# Interface mutations in a minibinder against a Lachnospiraceae DUF3783 protein

The target was a DUF3783 domain-containing protein from Lachnospiraceae, or possibly one domain of it: MGQTVLCFRLSKEKEQAVEIVCRKLGIRQRKVTGGEYNQKLGYLAGIAGFNKEPGASVKGALSGEMLVFSGIDSDGVDAFLAAYKQTGAAPIGLKAVLTPHNVFWSVEQLYQELMKEHVMFQKGF

The starting design was an 80-residue minibinder: QEPLIYAFLDDDDDDDDYYIYVYFEYAEEDFRRIIEFMRSLNGRERIYFLQFLAQSIRNVYSARYRLLLRIRRRRRRRRR

Predicted complex (target, then binder):
Amino acid sequence: MGQTVLCFRLSKEKEQAVEIVCRKLGIRQRKVTGGEYNQKLGYLAGIAGFNKEPGASVKGALSGEMLVFSGIDSDGVDAFLAAYKQTGAAPIGLKAVLTPHNVFWSVEQLYQELMKEHVMFQKGF
Amino acid sequence: QEPLIYAFLDDDDDDDDYYIYVYFEYAEEDFRRIIEFMRSLNGRERIYFLQFLAQSIRNVYSARYRLLLRIRRRRRRRRR
Repeated sequence: MGQTVLCFRLSKEKEQAVEIVCRKLGIRQRKVTGGEYNQKLGYLAGIAGFNKEPGASVKGALSGEMLVFSGIDSDGVDAFLAAYKQTGAAPIGLKAVLTPHNVFWSVEQLYQELMKEHVMFQKGF
Repeated sequence: QEPLIYAFLDDDDDDDDYYIYVYFEYAEEDFRRIIEFMRSLNGRERIYFLQFLAQSIRNVYSARYRLLLRIRRRRRRRRR
């Protein structure tokens, strides 16, 4: 299982910054398209046994940007974040790690959960 | 029950914008889902998926993932 960063709805500047970092660190970047937001994260990350779901996602499934780290440990995530800061691009607020829990979730499901947790976290409580 | 969420603290900057969310809490339904998924796999696929499980557990086991327990504790605080 290799190291992958899944990108969702990033601006051109942020996408280029991620590309630079991934190339530097030997991480595979996958730019997930809007038609794929109904797919399971395991499928998009290339985890064995996950098959493509039929159909395409609906418009507006995600209202914002997101990153997902697959196969990358905490030291690797630290290295990614440090290199990303050096590009000068603005921070990406929603970031998650692929786990045995969320590997079965669709992109839409993960985004909704991250938005709920992100809002509560930013309120400082 | 309650999800476990991990956040990486920001490094040397004064900015708190670098949070990573990690879901690590498993309910009985999650174990059942994993077992059912593995039943649908051939032998090679099962080996690779088990490697993913093992690696994912090791990756979440790091000391930095433990910081989320403090953040979740603030959210779960019993009555205020």

In the starting model, binder strand 2 (I20 to V22) lay along the target strand K95 to V97, paired through the backbone of binder Y21. Two binder helices covered the target loops I47 to F50 and L98 to W105, and the second reached target S74. All structures and changes in binding came from computational prediction, and none was measured.

Each mutant was compared with its parent sequence, the best design up to that point. All mutations were in the binder, and target residues are identified as such.

## 1. D10->Y, V22->I

D10->Y in a loop and V22->I in strand 2 left predicted affinity about the same. Position 10 exchanged a salt bridge with target K85 for packing against target L81, while I22 kept the contact with target V97. Nearby, I20 lost target F69 and V77, so gains and losses may have cancelled. The parent sequence was kept.

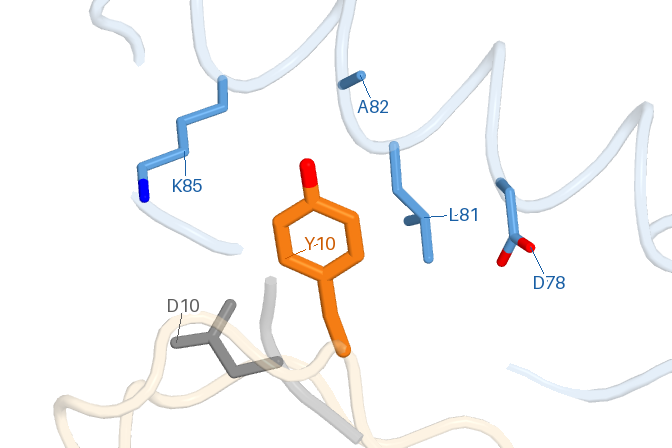
D10->Y near target L81 and K85, with the old side chain in gray, the new one in orange and target residues in blue. Here and below, any dashes link polar atoms that lie close in one sampled model; the description keeps to bonds found in a majority of the models.

## 2. Y19->Q, F37->L, R75->K

The mutant combining Y19->Q, F37->L and R75->K was a poorer predicted binder and was dropped. In the parent, loop residue Y19 rested against target F121, F37 in helix 1 met target G49, F50 and F104, and R75 in helix 2 had no stable partner. The mutant could not be placed reliably, so its contacts were unknown. Removing the F37 ring from its aromatic neighbours was a plausible cause, but no mutation was tested alone.

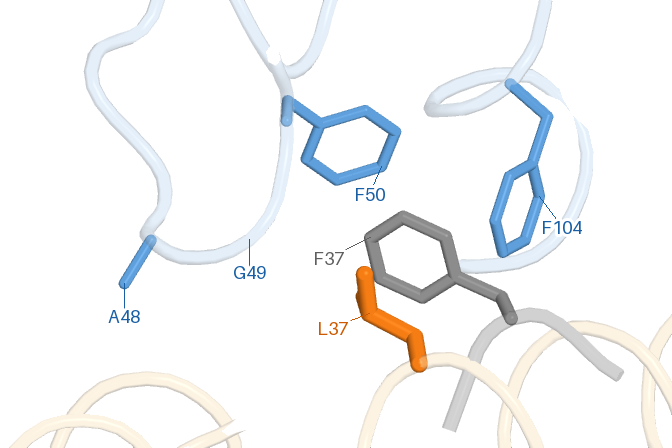
F37->L beside target G49, F50 and F104.

## 3. F52->W

With F52->W in helix 2, predicted affinity increased. Phenylalanine had contacted target M1, I47, L98, P100 and V103; tryptophan lost M1 in this model, kept the rest and added target T99. The larger indole ring probably filled this mostly nonpolar pocket between the target loops more completely. The mutant became the parent sequence.

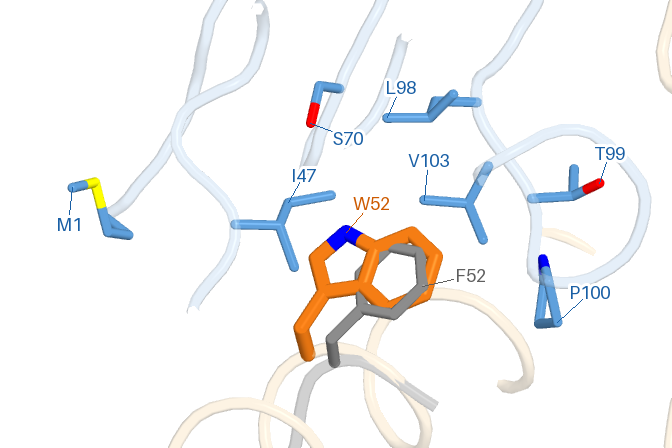
F52->W among target I47, L98, T99, P100 and V103.

## 4. D17->E, Y19->P, A63->F

Together, D17->E, Y19->P and A63->F produced a predicted gain. In helix 2, A63 had made no lasting contact, whereas F63 reached target D73, S74, V77 and V97. Nearby, S62 gained a hydrogen bond to the backbone of target S74, and R66 a salt bridge with target D78.

In the loop before strand 2, E17 gave up target P91 and only grazed target F121, while P19 stayed against F121 but lost a backbone hydrogen bond to target K95. Burying the new ring against the target valines seemed the likeliest benefit, although its effect was not isolated. All three mutations were carried forward.

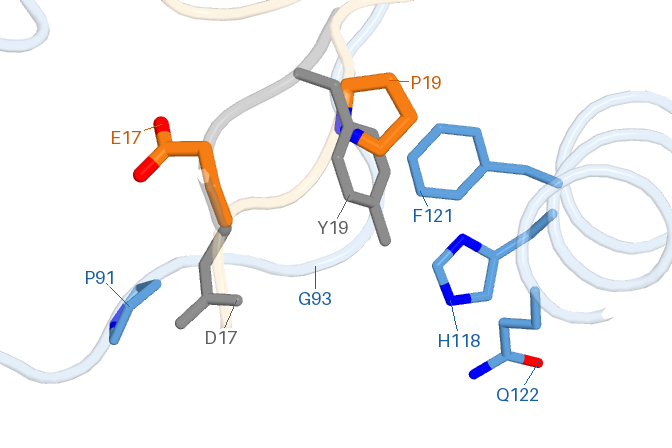
Y19->P and D17->E with target P91, G93, H118 and F121.

## 5. Y18->Q, R33->I, R78->H

Y18->Q, R33->I and R78->H made no clear difference to predicted binding and were not retained. Loop residue 18 lost target P91, stayed by target G93 and gained a hydrogen bond to target H118, possibly an even trade. In helix 1, isoleucine met target F104 as arginine had, suggesting that this contact did not need a charge. Position 78 remained outside the interface.

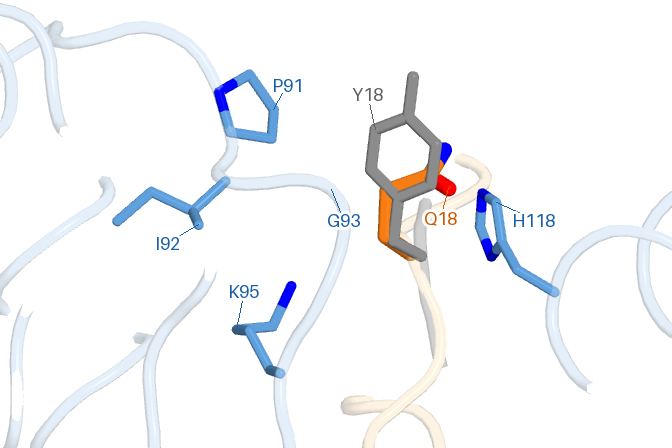
Y18->Q with target P91, G93 and H118.

## 6. I20->M, R70->S

After I20->M and R70->S, the design was about as likely to bind, by the model, and the parent sequence stood. In strand 2, methionine kept target K95 but exchanged target L81 and A96 for F69 and V77. This hydrophobic patch apparently accommodated either a branched or a flexible side chain. Position 70 in helix 2 had no regular partner in either form.

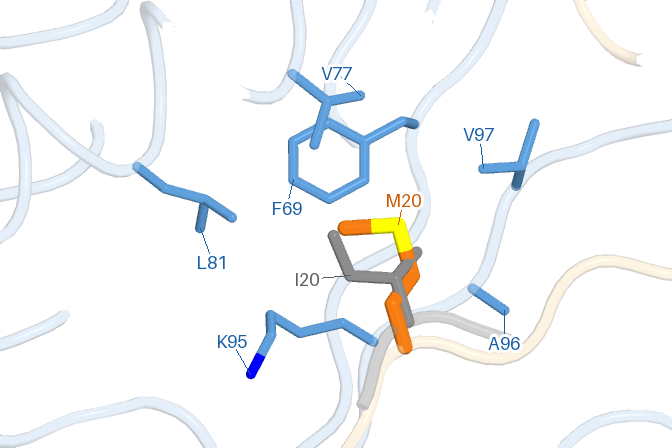
I20->M among target F69, V77, L81, K95 and A96.

## 7. E25->R

The charge reversal E25->R, in the loop after strand 2, was neutral for predicted affinity and was set aside. Arginine lay against target H101, which glutamate had only brushed. Y21 and Y23 gained hydrogen bonds to the target backbone at E117 and E113, but Y21 lost its bond to target H118, perhaps offsetting them.

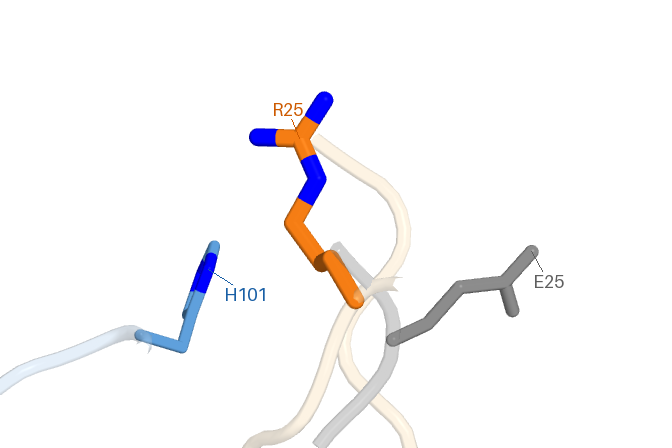
E25->R next to target H101.

## 8. R33->L, E45->T, Q51->Y

The helix mutations R33->L, E45->T and Q51->Y brought neither a predicted gain nor a loss, and none was kept. Leucine preserved the contact with target F104, as isoleucine had. T45 settled against target A48, which glutamate had skimmed, but Y48 of the binder lost that same partner, and Y51 made less contact with target M1 than glutamine had. R66 added a salt bridge with target D75, with no evident net benefit.

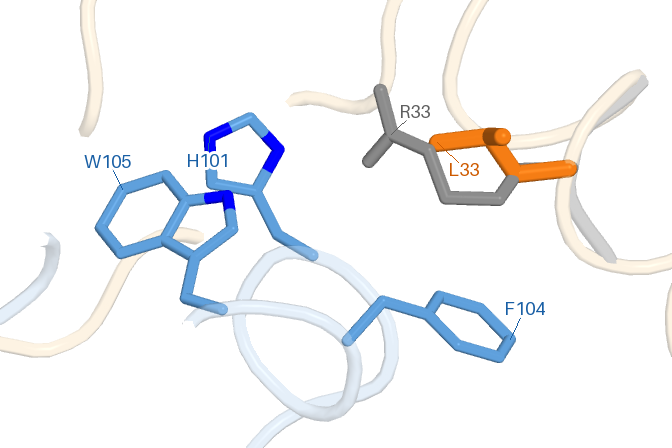
R33->L near target H101, F104 and W105.

## 9. L4->R

Introducing L4->R into strand 1 left predicted affinity essentially unchanged. Neither side chain engaged the target consistently, which probably explained the tolerance, although a salt bridge appeared elsewhere between E17 and target K85. The parent sequence was retained.

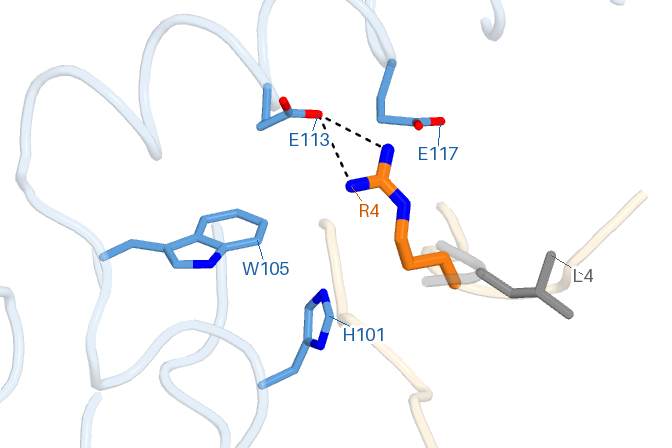
L4->R with target H101, W105, E113 and E117.

## 10. Y18->Q, N59->M

Pairing Y18->Q with N59->M gave a comparable predicted binder, which was not adopted. Q18 again lost target P91, this time without bonding to target H118. In helix 2, methionine kept asparagine's contacts with target I72 and D73 and extended to target G71. Reaching a loop glycine may have buried little additional surface.

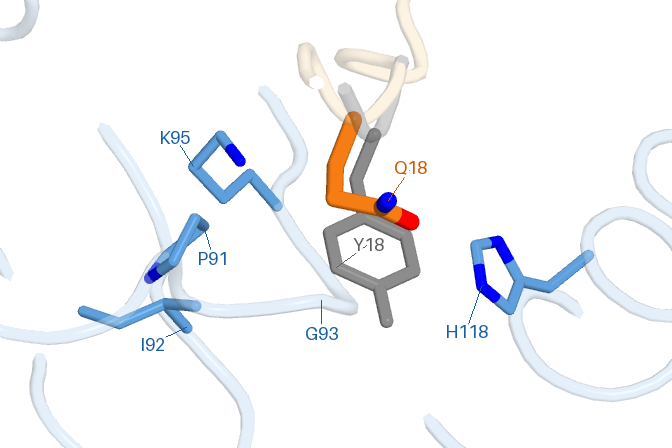
Y18->Q beside target P91, I92 and G93.

## 11. Y26->L, R66->K

Y26->L and R66->K made the design more likely to bind, by the model. Loop residue L26 held the same partners as tyrosine, target P100 and H101. In helix 2, R66 had formed a hydrogen bond with target S74 and a salt bridge with target D78; lysine leaned against S74 and bridged both target D75 and D78. Its compact charged group may have suited this acidic helix, but the two mutations were not separated.

Elsewhere, Y6 gained a hydrogen bond to target D78, P3 replaced I5 against target E117, and Q51 lost target M1. Both mutations entered the parent sequence.

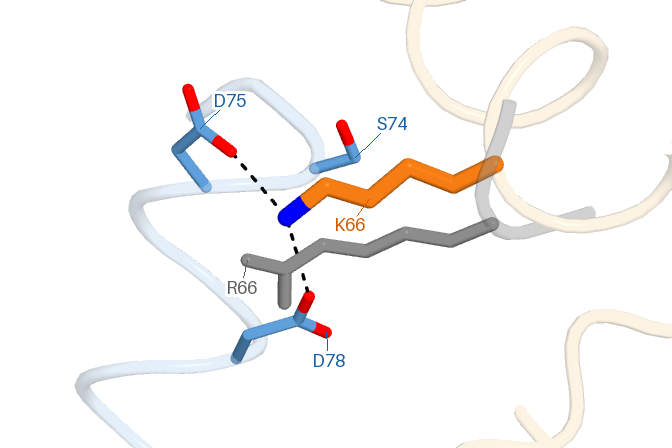
R66->K with target S74, D75 and D78, the old binder superimposed on the new pose.

## 12. S62->E

S62->E in helix 2 had little effect on predicted affinity and was not kept. Serine's hydrogen bonds with target S74 disappeared, and glutamate placed a negative charge near target D73. Both changes would ordinarily be unfavorable, so the contacts did not explain the result.

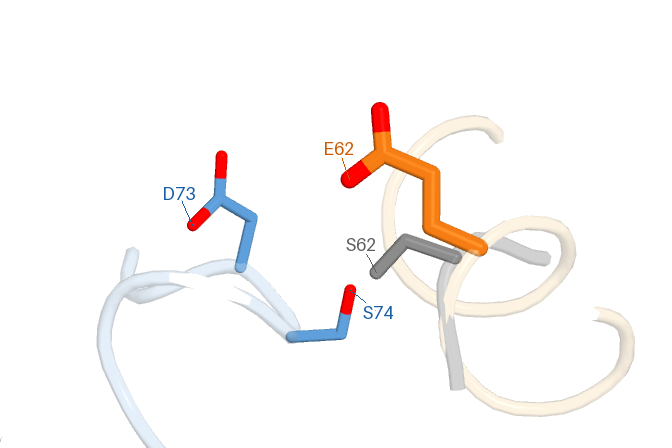
S62->E beside target D73 and S74.

## 13. L9->Y, Y18->P, S62->E

With L9->Y, Y18->P and S62->E, predicted binding stayed level, and the parent sequence remained in place. Loop position 9 had no persistent contact before or after. Proline at 18 kept target P91 and G93 and the backbone hydrogen bond to target K95, while trading target H118 for I92. E62 again lost the bonds to target S74 and sat near the like charge of target D73.

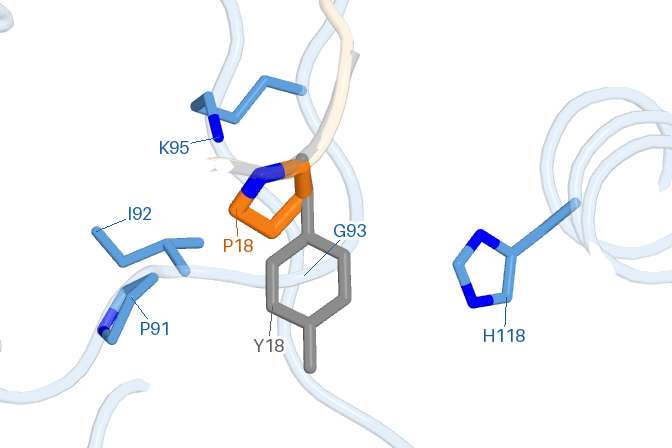
Y18->P with target P91, I92, G93, K95 and H118.

## 14. L9->Y, N59->R

The combination of L9->Y and N59->R yielded no appreciable predicted change and was discarded. Y9 still found no stable partner. Arginine at 59, like methionine earlier, added target G71 to the contacts with target I72 and D73. E25 gained a backbone hydrogen bond to target H101, while W52 lost a contact with target M1 present in this parent.

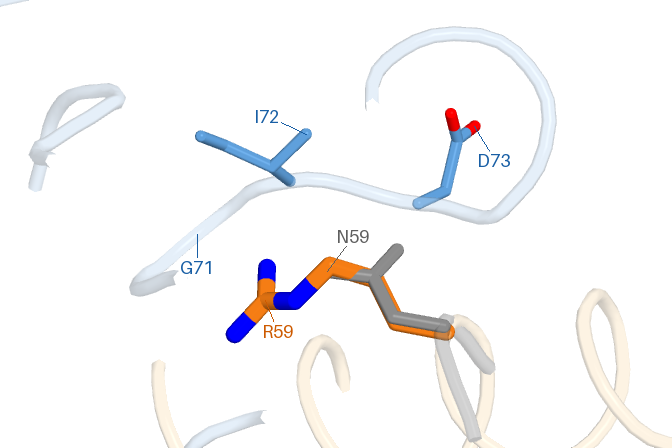
N59->R along target G71, I72 and D73.

## 15. Y18->P, S62->E

A mutant carrying just Y18->P and S62->E roughly matched the parent sequence in predicted affinity and did not replace it. P18 lost target H118 but preserved target P91, G93 and the backbone bond to target K95, and E62 again lay close to target D73. Together with the glutamine mutants, this suggested that position 18 did not require an aromatic ring.

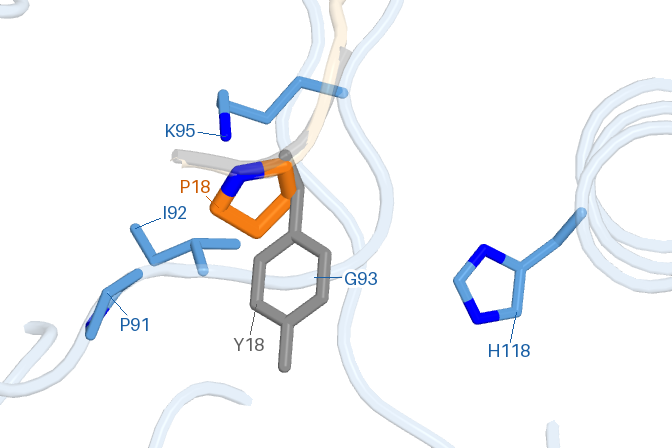
Y18->P near target P91, G93 and K95.

## 16. N59->R

On its own, N59->R left the design about as likely to bind, by the model. Arginine again spanned target G71, I72 and D73, but formed no salt bridge with the aspartate. Neither added length nor positive charge appeared to help here, and asparagine was retained.

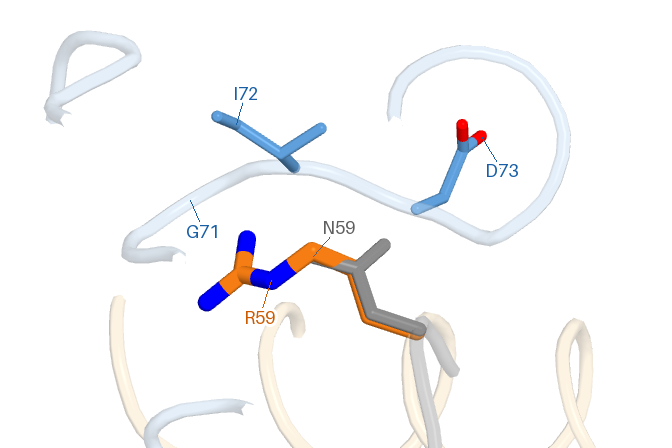
N59->R beside target G71, I72 and D73.

## 17. L9->Y, N59->R, V60->I

L9->Y, N59->R and V60->I together were neutral in predicted binding and were not carried forward. Y9 made marginal contact with target D78, and R59 again added target G71. In helix 2, isoleucine at 60 met target T99 just as valine had, so its extra carbon found no new partner.

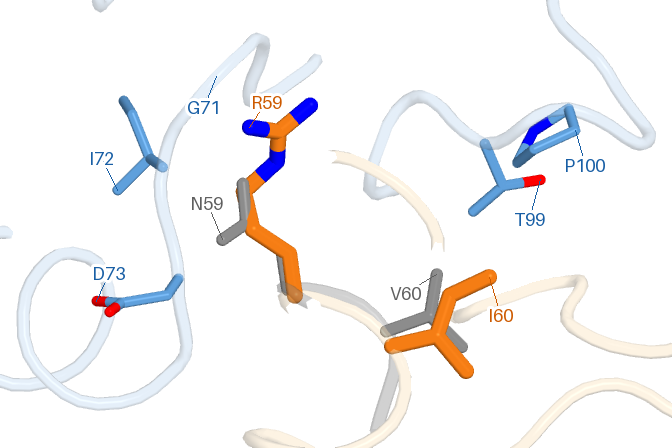
N59->R and V60->I with target G71, I72, D73 and T99.

## Final design

The best design was mutant 11: QEPLIYAFLDDDDDDDEYPIYVYFELAEEDFRRIIEFMRSLNGRERIYFLQWLAQSIRNVYSFRYKLLLRIRRRRRRRRR

It carried D17->E, Y19->P, Y26->L, F52->W, A63->F and R66->K. It was a far better predicted binder than the starting design, and its interface was modelled with confidence.

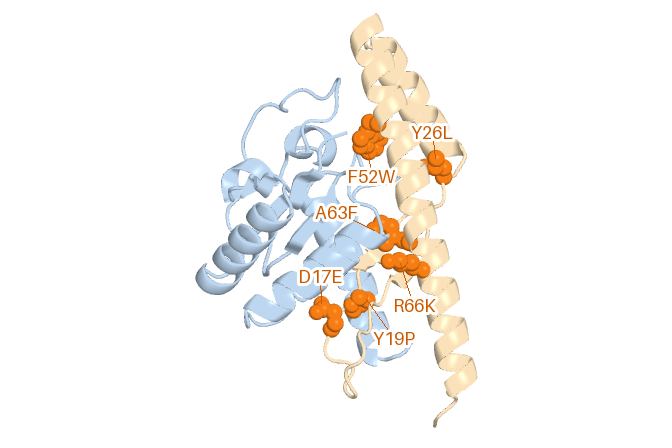
The final complex, with the target in pale blue, the binder in pale orange and side chains that differ from the start as orange spheres.

## What the predictions favored

The predictions favored a paired strand flanked by hydrophobic packing. Binder Y21 bonded to the backbone of target K95 and V97, with nonpolar side chains at 20 and 22, while Y23 met target H101, W105 and L114. Y21 and Y23 were never mutated, so their importance was inferred from contacts alone.

The clearest preference was for tryptophan over phenylalanine at binder position 52, between target I47 and the loop from L98 to V103. As parts of combined mutants, the predictions also favored phenylalanine at 63 against target V77 and V97, lysine at 66 by target D75 and D78, and leucine at 26 against target P100 and H101.

Binder positions 18, 33, 59 and 62 tolerated substitution without predicted benefit, as did positions away from the interface. The change to avoid was the combination of Y19->Q, F37->L and R75->K. Because position 19 accepted proline and position 75 had no stable contact, the cautious reading was to keep an aromatic ring at 37, against target F50 and F104.